A phenylalanine on one of the target's strands is the landmark of this site, an aromatic ring with charged loops nearby. The target is a DUF3558 domain-containing protein from Nocardia, possibly just one domain of it, and the binder is a 117-residue nanobody. All structures and outcomes here come from computation, not experiment.

Target: MAVLGAMSLVAGCGTDSAGKATPSTSTDTSTATAALWDPCTAIPDSVLLKVGVDPATEKSGVGGIEEPGFKICSWNNDDFSIGIFSTNHSVDEFENKPDNTQLRDVSVAGRSAVEHRLASDRFDEVCGLIVPADQGAVQILLRNRSSSKNVVAPCDRVATVGSQVVPTFPE

Starting nanobody: QVQLAESGGGLVQPGGSLRLSCSASGGISSFIYLGWYRQAPGKQRELVASIFSLGSETTNYADSVKGRFTISRDNVEKRVYLEMNNLKPEDTAVYYCNADDGFDNYWGQGTQVTVSS

Predicted structure:
Amino acid sequence: MAVLGAMSLVAGCGTDSAGKATPSTSTDTSTATAALWDPCTAIPDSVLLKVGVDPATEKSGVGGIEEPGFKICSWNNDDFSIGIFSTNHSVDEFENKPDNTQLRDVSVAGRSAVEHRLASDRFDEVCGLIVPADQGAVQILLRNRSSSKNVVAPCDRVATVGSQVVPTFPE
Amino acid sequence: QVQLAESGGGLVQPGGSLRLSCSASGGISSFIYLGWYRQAPGKQRELVASIFSLGSETTNYADSVKGRFTISRDNVEKRVYLEMNNLKPEDTAVYYCNADDGFDNYWGQGTQVTVSS
Repeated sequence: MAVLGAMSLVAGCGTDSAGKATPSTSTDTSTATAALWDPCTAIPDSVLLKVGVDPATEKSGVGGIEEPGFKICSWNNDDFSIGIFSTNHSVDEFENKPDNTQLRDVSVAGRSAVEHRLASDRFDEVCGLIVPADQGAVQILLRNRSSSKNVVAPCDRVATVGSQVVPTFPE
Repeated sequence: QVQLAESGGGLVQPGGSLRLSCSASGGISSFIYLGWYRQAPGKQRELVASIFSLGSETTNYADSVKGRFTISRDNVEKRVYLEMNNLKPEDTAVYYCNADDGFDNYWGQGTQVTVSS
């Protein structure tokens, strides 16, 4: 048994067929992903502490895997979590996703960004910022903890977080 | 607390089919990642198939199952499925559902799939 076993357990072992998700200038998705700006290594602990998240809560990826076309890092505290998604997907691709709603052009730390909510967010706990970058985009997704007594609207909180982390983002 | 529950495992002949199902207390719509993993005796747990829902929704498959297995989600029935066709003895394993909402990661208890003549 198990002849297909552990040799198949790798991040990104499935095929991603979303054509607009792959940059036209890169012919190798794994190489393009490897070249992405990595928020887990690039954002200093001092910046994380300023936004109030615990660097010891750092988590790379989702489901324990690296998603093709994304470098993903997340952190949290007792009040909220943040995910930083570095990607070769364009801002337009995020703007066209049906779950991204209430799109609004904003400025964060002197950079243009798109603020958005999620239609699937039943409790109004999530707000995101999408910042264009030369490689594609960097997204901040912020999720308030429902149990937190430190009540801040998620879009106000993501703007405050963005003021500190966006200066670390690639051009 | 979210709890995941798998069902649909069992004994099947080579070449047969099974459909695994996973449900979550409170539904599945909040998850940005849904995955099926499997673990054969004495082996490491491995990714079989996943749905990633940030930006465009994308699906990924292990090379060993491409063309035979299909992952899908149904928000109305609040389930994620793994359709397994043309099953082989090498597919024998405990299959686990995994979900991640961007904050926490959750595992189910697993369901046994045995492919044997």

Numbering is sequential along each chain, not by an antibody scheme. The landmark is target F85, and the binder's I32 and L54 start out against it. Every change is made to the binder, and each variant is built on and compared with the best design so far.

## Variant 1: CDR3

Q: True or false: D100Y + F103Q is predicted to favor binding.

A: False; it is predicted to disfavor binding strongly. Binder D100 forms a salt bridge with target K59 and packs on V62, while binder F103 rests on target S81. Removing the charge at one position and the ring at the other leaves no reliable pose, so neither change can be singled out.

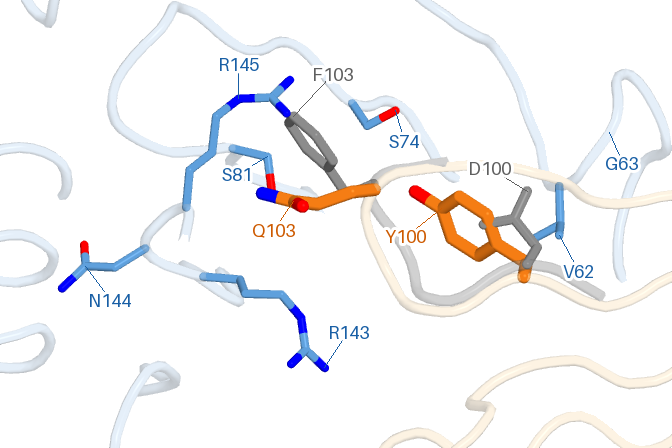
D100Y + F103Q near target V62, S81 and R143, with old side chains gray, new ones orange and target residues blue. Dashes in these pictures mark polar contacts in a single prediction; the text goes by what most predictions agree on, which may be fewer bonds.

## Variant 2: CDR2

Q: Is F52L something I'd regret ordering?

A: Probably; predicted binding gets worse. Binder F52 lies across target V62, E67, F70 and I72, whereas leucine reaches only E67 and F70. The pose shifts, and binder T58 loses its hydrogen bond to target E67. A flat ring seems to cover this patch better than a smaller, branched chain.

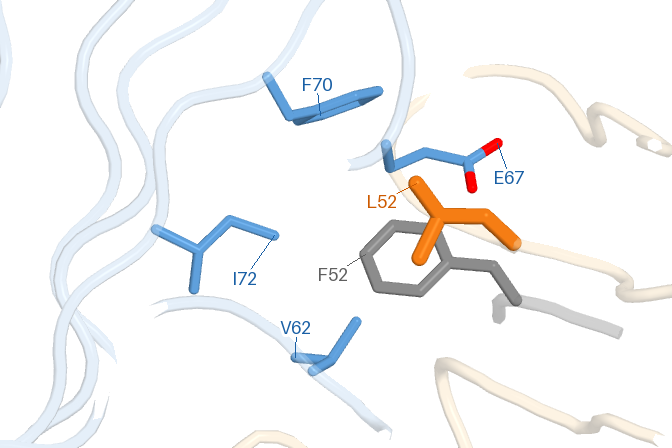
F52L with target V62, E67, F70 and I72.

## Variant 3: CDR2 and CDR3

Q: What is the predicted effect of T59G + G102W on binding?

A: Negative. Binder position 59 has no steady contact either way. Glycine 102 only grazes the target, while tryptophan spreads over target S74, I82, G83, F85 and L141. But the binder moves, losing the contacts of I32 with target F85, T58 with target E67 and D100 with target K59. The new packing may cost more than it brings, though T59G could also contribute.

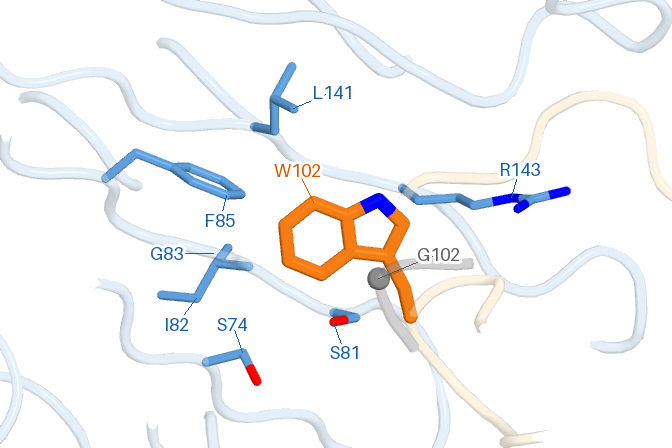
G102W with target S74, I82, G83, F85 and L141.

## Variant 4: CDR1 and CDR3

Q: True or false: S30G + D104E is expected to favor binding.

A: True, and both changes are carried forward. Binder D104 only brushes target K59; glutamate, one carbon longer, forms a salt bridge with target R145 in a shifted pose. Position 30 goes from no steady contact to a faint touch on target S120. The salt bridge is a plausible cause, but neither change is tested alone.

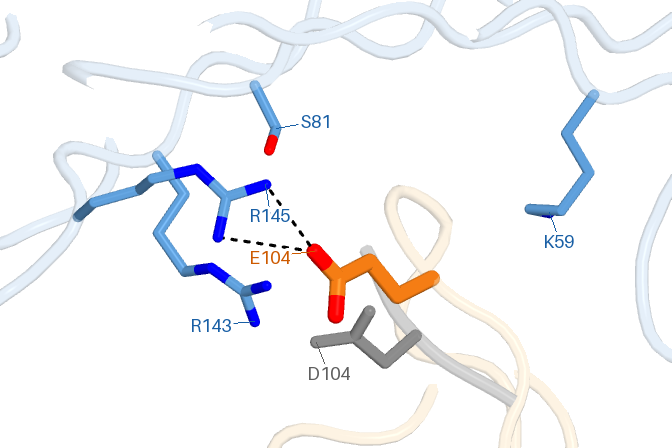
D104E with target K59, R143 and R145.

## Variant 5: CDR2

Q: Would I regret ordering F52Y + L54Q?

A: Probably; modelled binding gets much worse. Tyrosine 52 keeps target F70 and I72 and gains F85, but leaves V62 and E67. Binder L54 packs on target F70, F85 and F94; glutamine abandons those rings for hydrogen bonds to target N100 and Q139. The pose shifts, and binder Y37 loses its bond to the backbone of target G63. The new polar contacts apparently do not repay the lost packing.

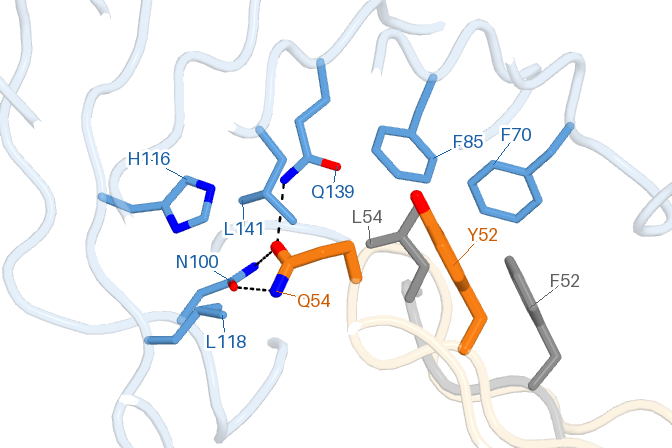
F52Y + L54Q with target F70, F85, N100 and Q139.

## Variant 6: CDR1 and CDR3

Q: What is the computed effect of I32Q + N98T on binding?

A: Strongly negative. Binder I32 packs on target F85, and binder N98 lightly touches target G63; neither replacement holds a steady contact. As the pose moves, binder F103 also comes off target I82 and L141. A polar amide is probably a poor substitute for isoleucine against a nonpolar ring, although N98T may share the blame.

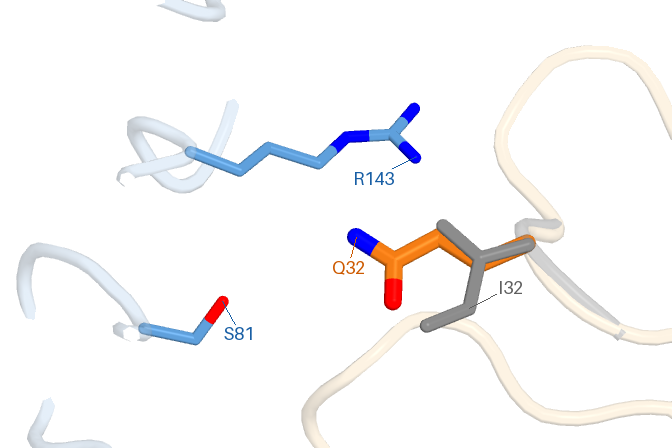
I32Q with target S81 and R143, the old binder laid onto the new pose.

## Variant 7: CDR1

Q: True or false: G30T + I32P is predicted to favor binding.

A: False; predicted binding falls sharply. Threonine 30 packs on target D99 and S120, more than glycine manages, but proline 32 lets go of target F85. In the altered pose, binder F52 leaves target F70 and binder L54 leaves target F94. Replacing glycine and adding proline both restrict the backbone, which may reshape CDR1.

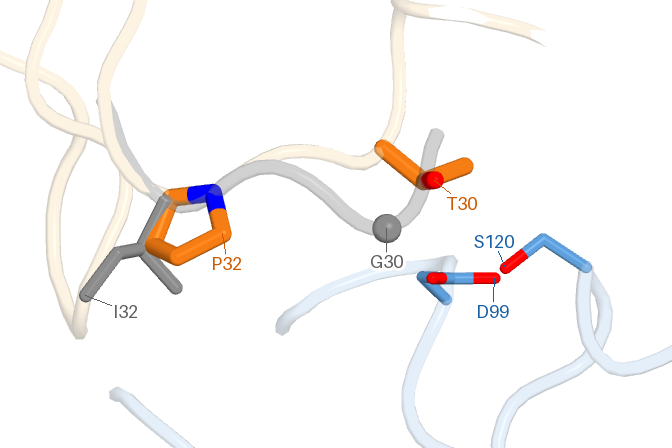
G30T + I32P with target D99 and S120, the old binder laid onto the new pose.

## Variant 8: CDR3

Q: Is Y106M an order I'd regret?

A: Probably; binding is expected to weaken. Binder Y106 only skims target R143, and methionine makes no steady contact. So small a difference does not readily explain the result.

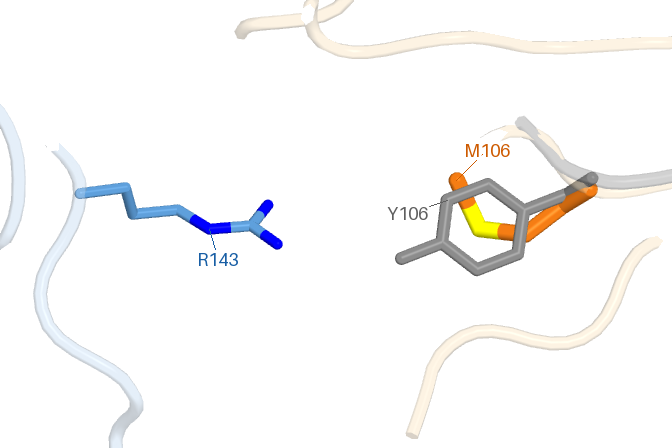
Y106M with target R143.

## Variant 9: CDR2 and CDR3

Q: What is the predicted effect of F52I + D100T on binding?

A: Strongly negative. Like leucine, isoleucine 52 keeps target E67 and F70 but misses V62 and I72. Threonine 100 still packs on target V62 but lacks aspartate's salt bridge to K59 and hydrogen bond to the G63 backbone. Binder K78 also comes near the like-charged target R122. Any of these could contribute.

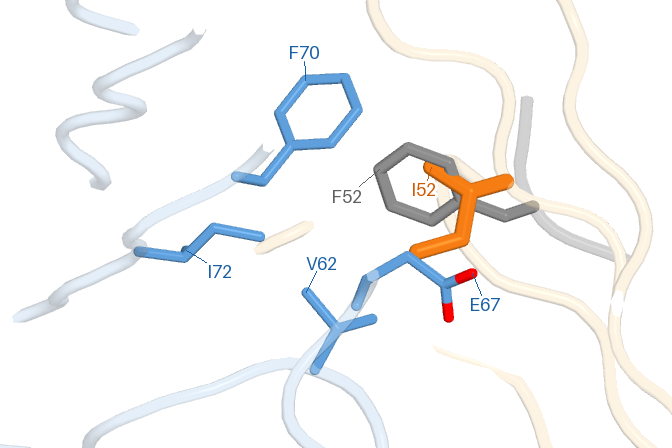
F52I with target V62, E67, F70 and I72.

## Variant 10: CDR2

Q: True or false: L54H + G55V is expected to favor binding.

A: True, and the pair joins the best design so far. Histidine 54 keeps leucine's packing on target F70, F85 and F94 and hydrogen-bonds to Q139, offering both a ring and a polar edge. Where glycine 55 hardly meets the target, valine packs on target H89, E93 and F94. These gains seem to outweigh the lost backbone bonds from binder positions 53 and 54 to target K97, but the credit cannot be divided.

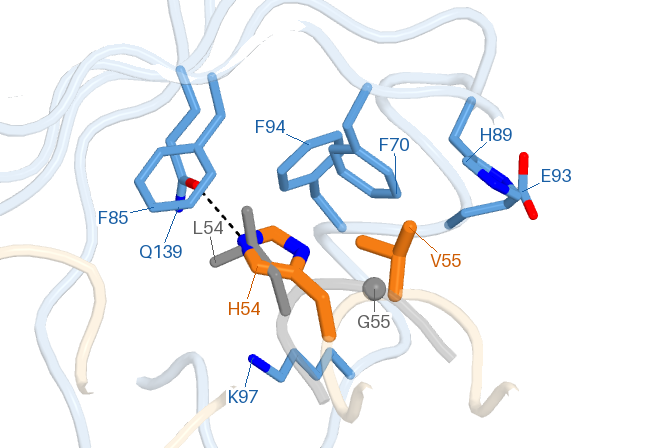
L54H + G55V with target F70, F85, H89, E93, F94 and Q139.

## Variant 11: CDR2

Q: Would I regret ordering S53D?

A: Not really; predicted binding is about the same, and the change is not kept. Serine barely reaches target K97, while aspartate forms a salt bridge with it, and binder H54 gains a backbone bond to that lysine. Perhaps the new pairing only offsets the cost of taking those charges out of water.

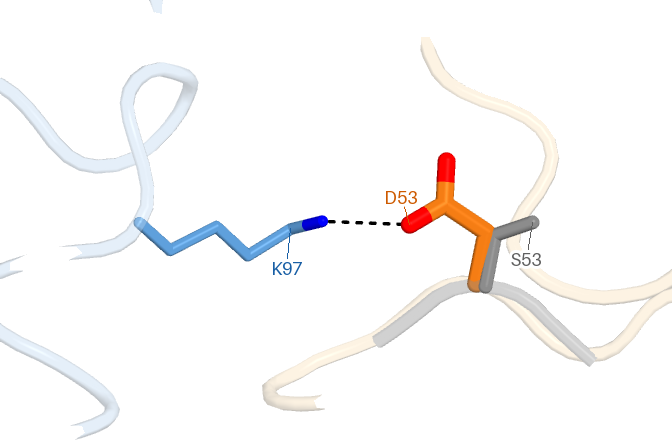
S53D with target K97.

## Variant 12: CDR2

Q: What is the modelled effect of S56V on binding?

A: Neutral, so S56 stays. Serine grazes target F70 and H89, and valine packs on H89. Binder H54 again bonds to target K97 through its backbone. The added contacts seem to be worth little.

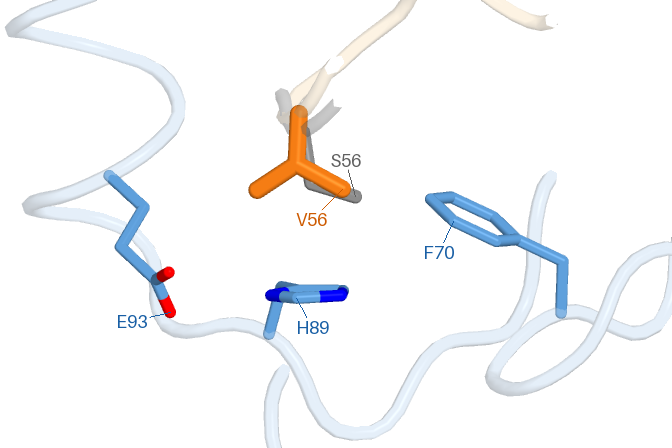
S56V with target F70, H89 and E93.

## Variant 13: CDR2 and CDR3

Q: True or false: V55L + D100L is predicted to favor binding.

A: False; it is predicted to weaken binding greatly. Leucine 55 keeps valine's contacts and adds target F70, but the pose shifts and binder H54 slips off target F94. Leucine 100 retains target V62 while giving up the K59 salt bridge and the G63 hydrogen bond. Every replacement of D100 so far accompanies a large predicted loss, which suggests its charge matters, though it is never changed alone.

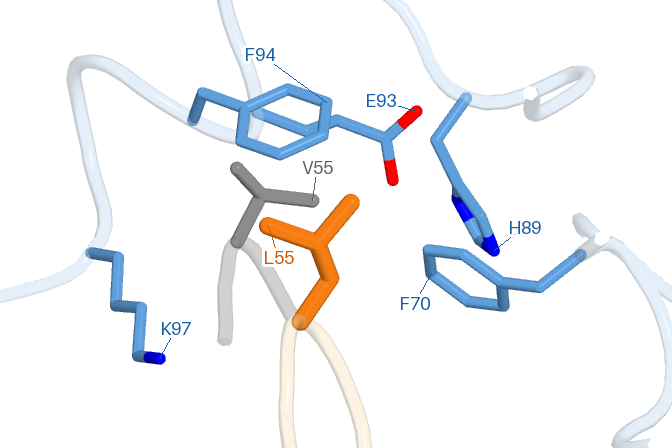
V55L with target F70, H89, E93 and F94.

## Variant 14: CDR1 and CDR2

Q: Is Y33D + F52Y something I'd regret ordering?

A: Probably; computed binding gets far worse. Binder Y33 covers target V62, G63 and I65. Aspartate keeps only V62 and puts a negative charge near target E67. Tyrosine 52 preserves phenylalanine's contacts here, so lost packing and repulsion at position 33 are the likelier causes, though the extra hydroxyl at 52 is not cleared.

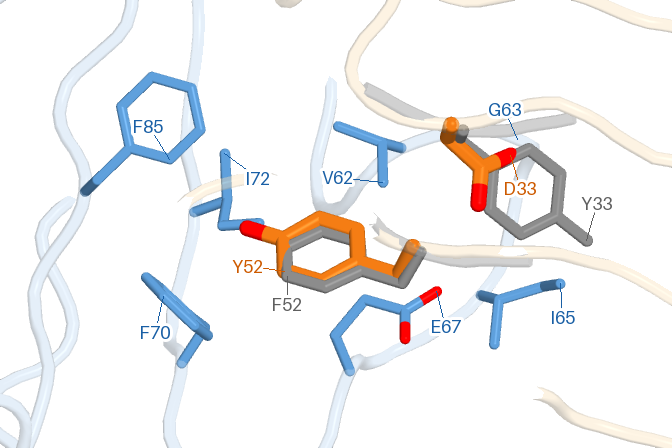
Y33D + F52Y with target V62, G63, I65, E67 and F70.

## Variant 15: CDR1

Q: What is the predicted effect of Y33F on binding?

A: Positive, and the change is kept. Phenylalanine packs on target V62, G63 and I65 just as tyrosine does, while binder I32 loses target V62 and binder F52 loses target I72. The contacts do not explain the gain; this nonpolar patch may simply prefer a ring without a hydroxyl.

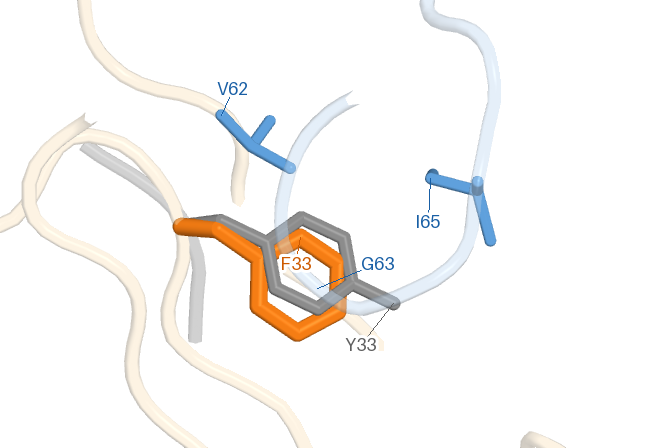
Y33F with target V62, G63 and I65.

## What this target wants

The best design overall carries S30G + Y33F + L54H + G55V + D104E. It is predicted to bind far better than the starting nanobody, with a confidently modelled interface.

Final nanobody: QVQLAESGGGLVQPGGSLRLSCSASGGISGFIFLGWYRQAPGKQRELVASIFSHVSETTNYADSVKGRFTISRDNVEKRVYLEMNNLKPEDTAVYYCNADDGFENYWGQGTQVTVSS

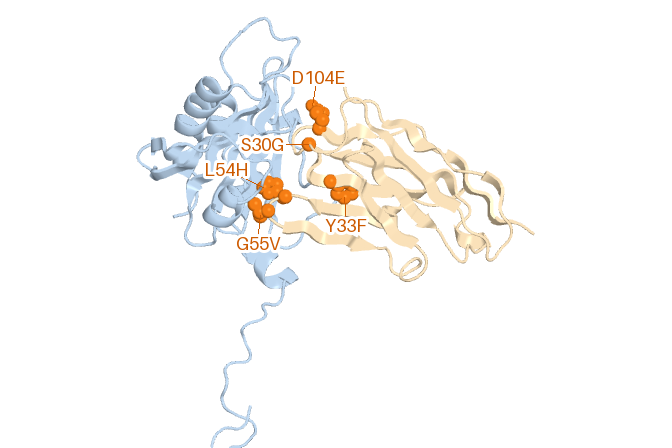
The final complex, with the target pale blue, the binder pale orange and side chains that differ from the start as orange spheres.

The predictions favor phenylalanine at binder positions 33 and 52, covering the target's V62 to F70 stretch, with binder Y37 and T58 hydrogen-bonding to target G63 and E67. Around the target's F70, F85 and F94 rings, they favor isoleucine at 32, histidine at 54 and valine at 55. In CDR3, they favor the nonpolar F103 against target I82, V126 and L141, along with acidic side chains: binder D100, D101 and E104 pair with target K59, R143 and R145, respectively.

The predictions argue against branched aliphatic chains at binder position 52 and methionine at 106. With less certainty, because these changes come in pairs, they also discourage tyrosine at 52, an acid at 33, glutamine or proline at 32, glutamine at 54, tryptophan at 102 and loss of the charge at 100. Extra contacts from positions 53 and 56 bring no predicted benefit, and new contacts tend to be a poor trade when they displace the established ones.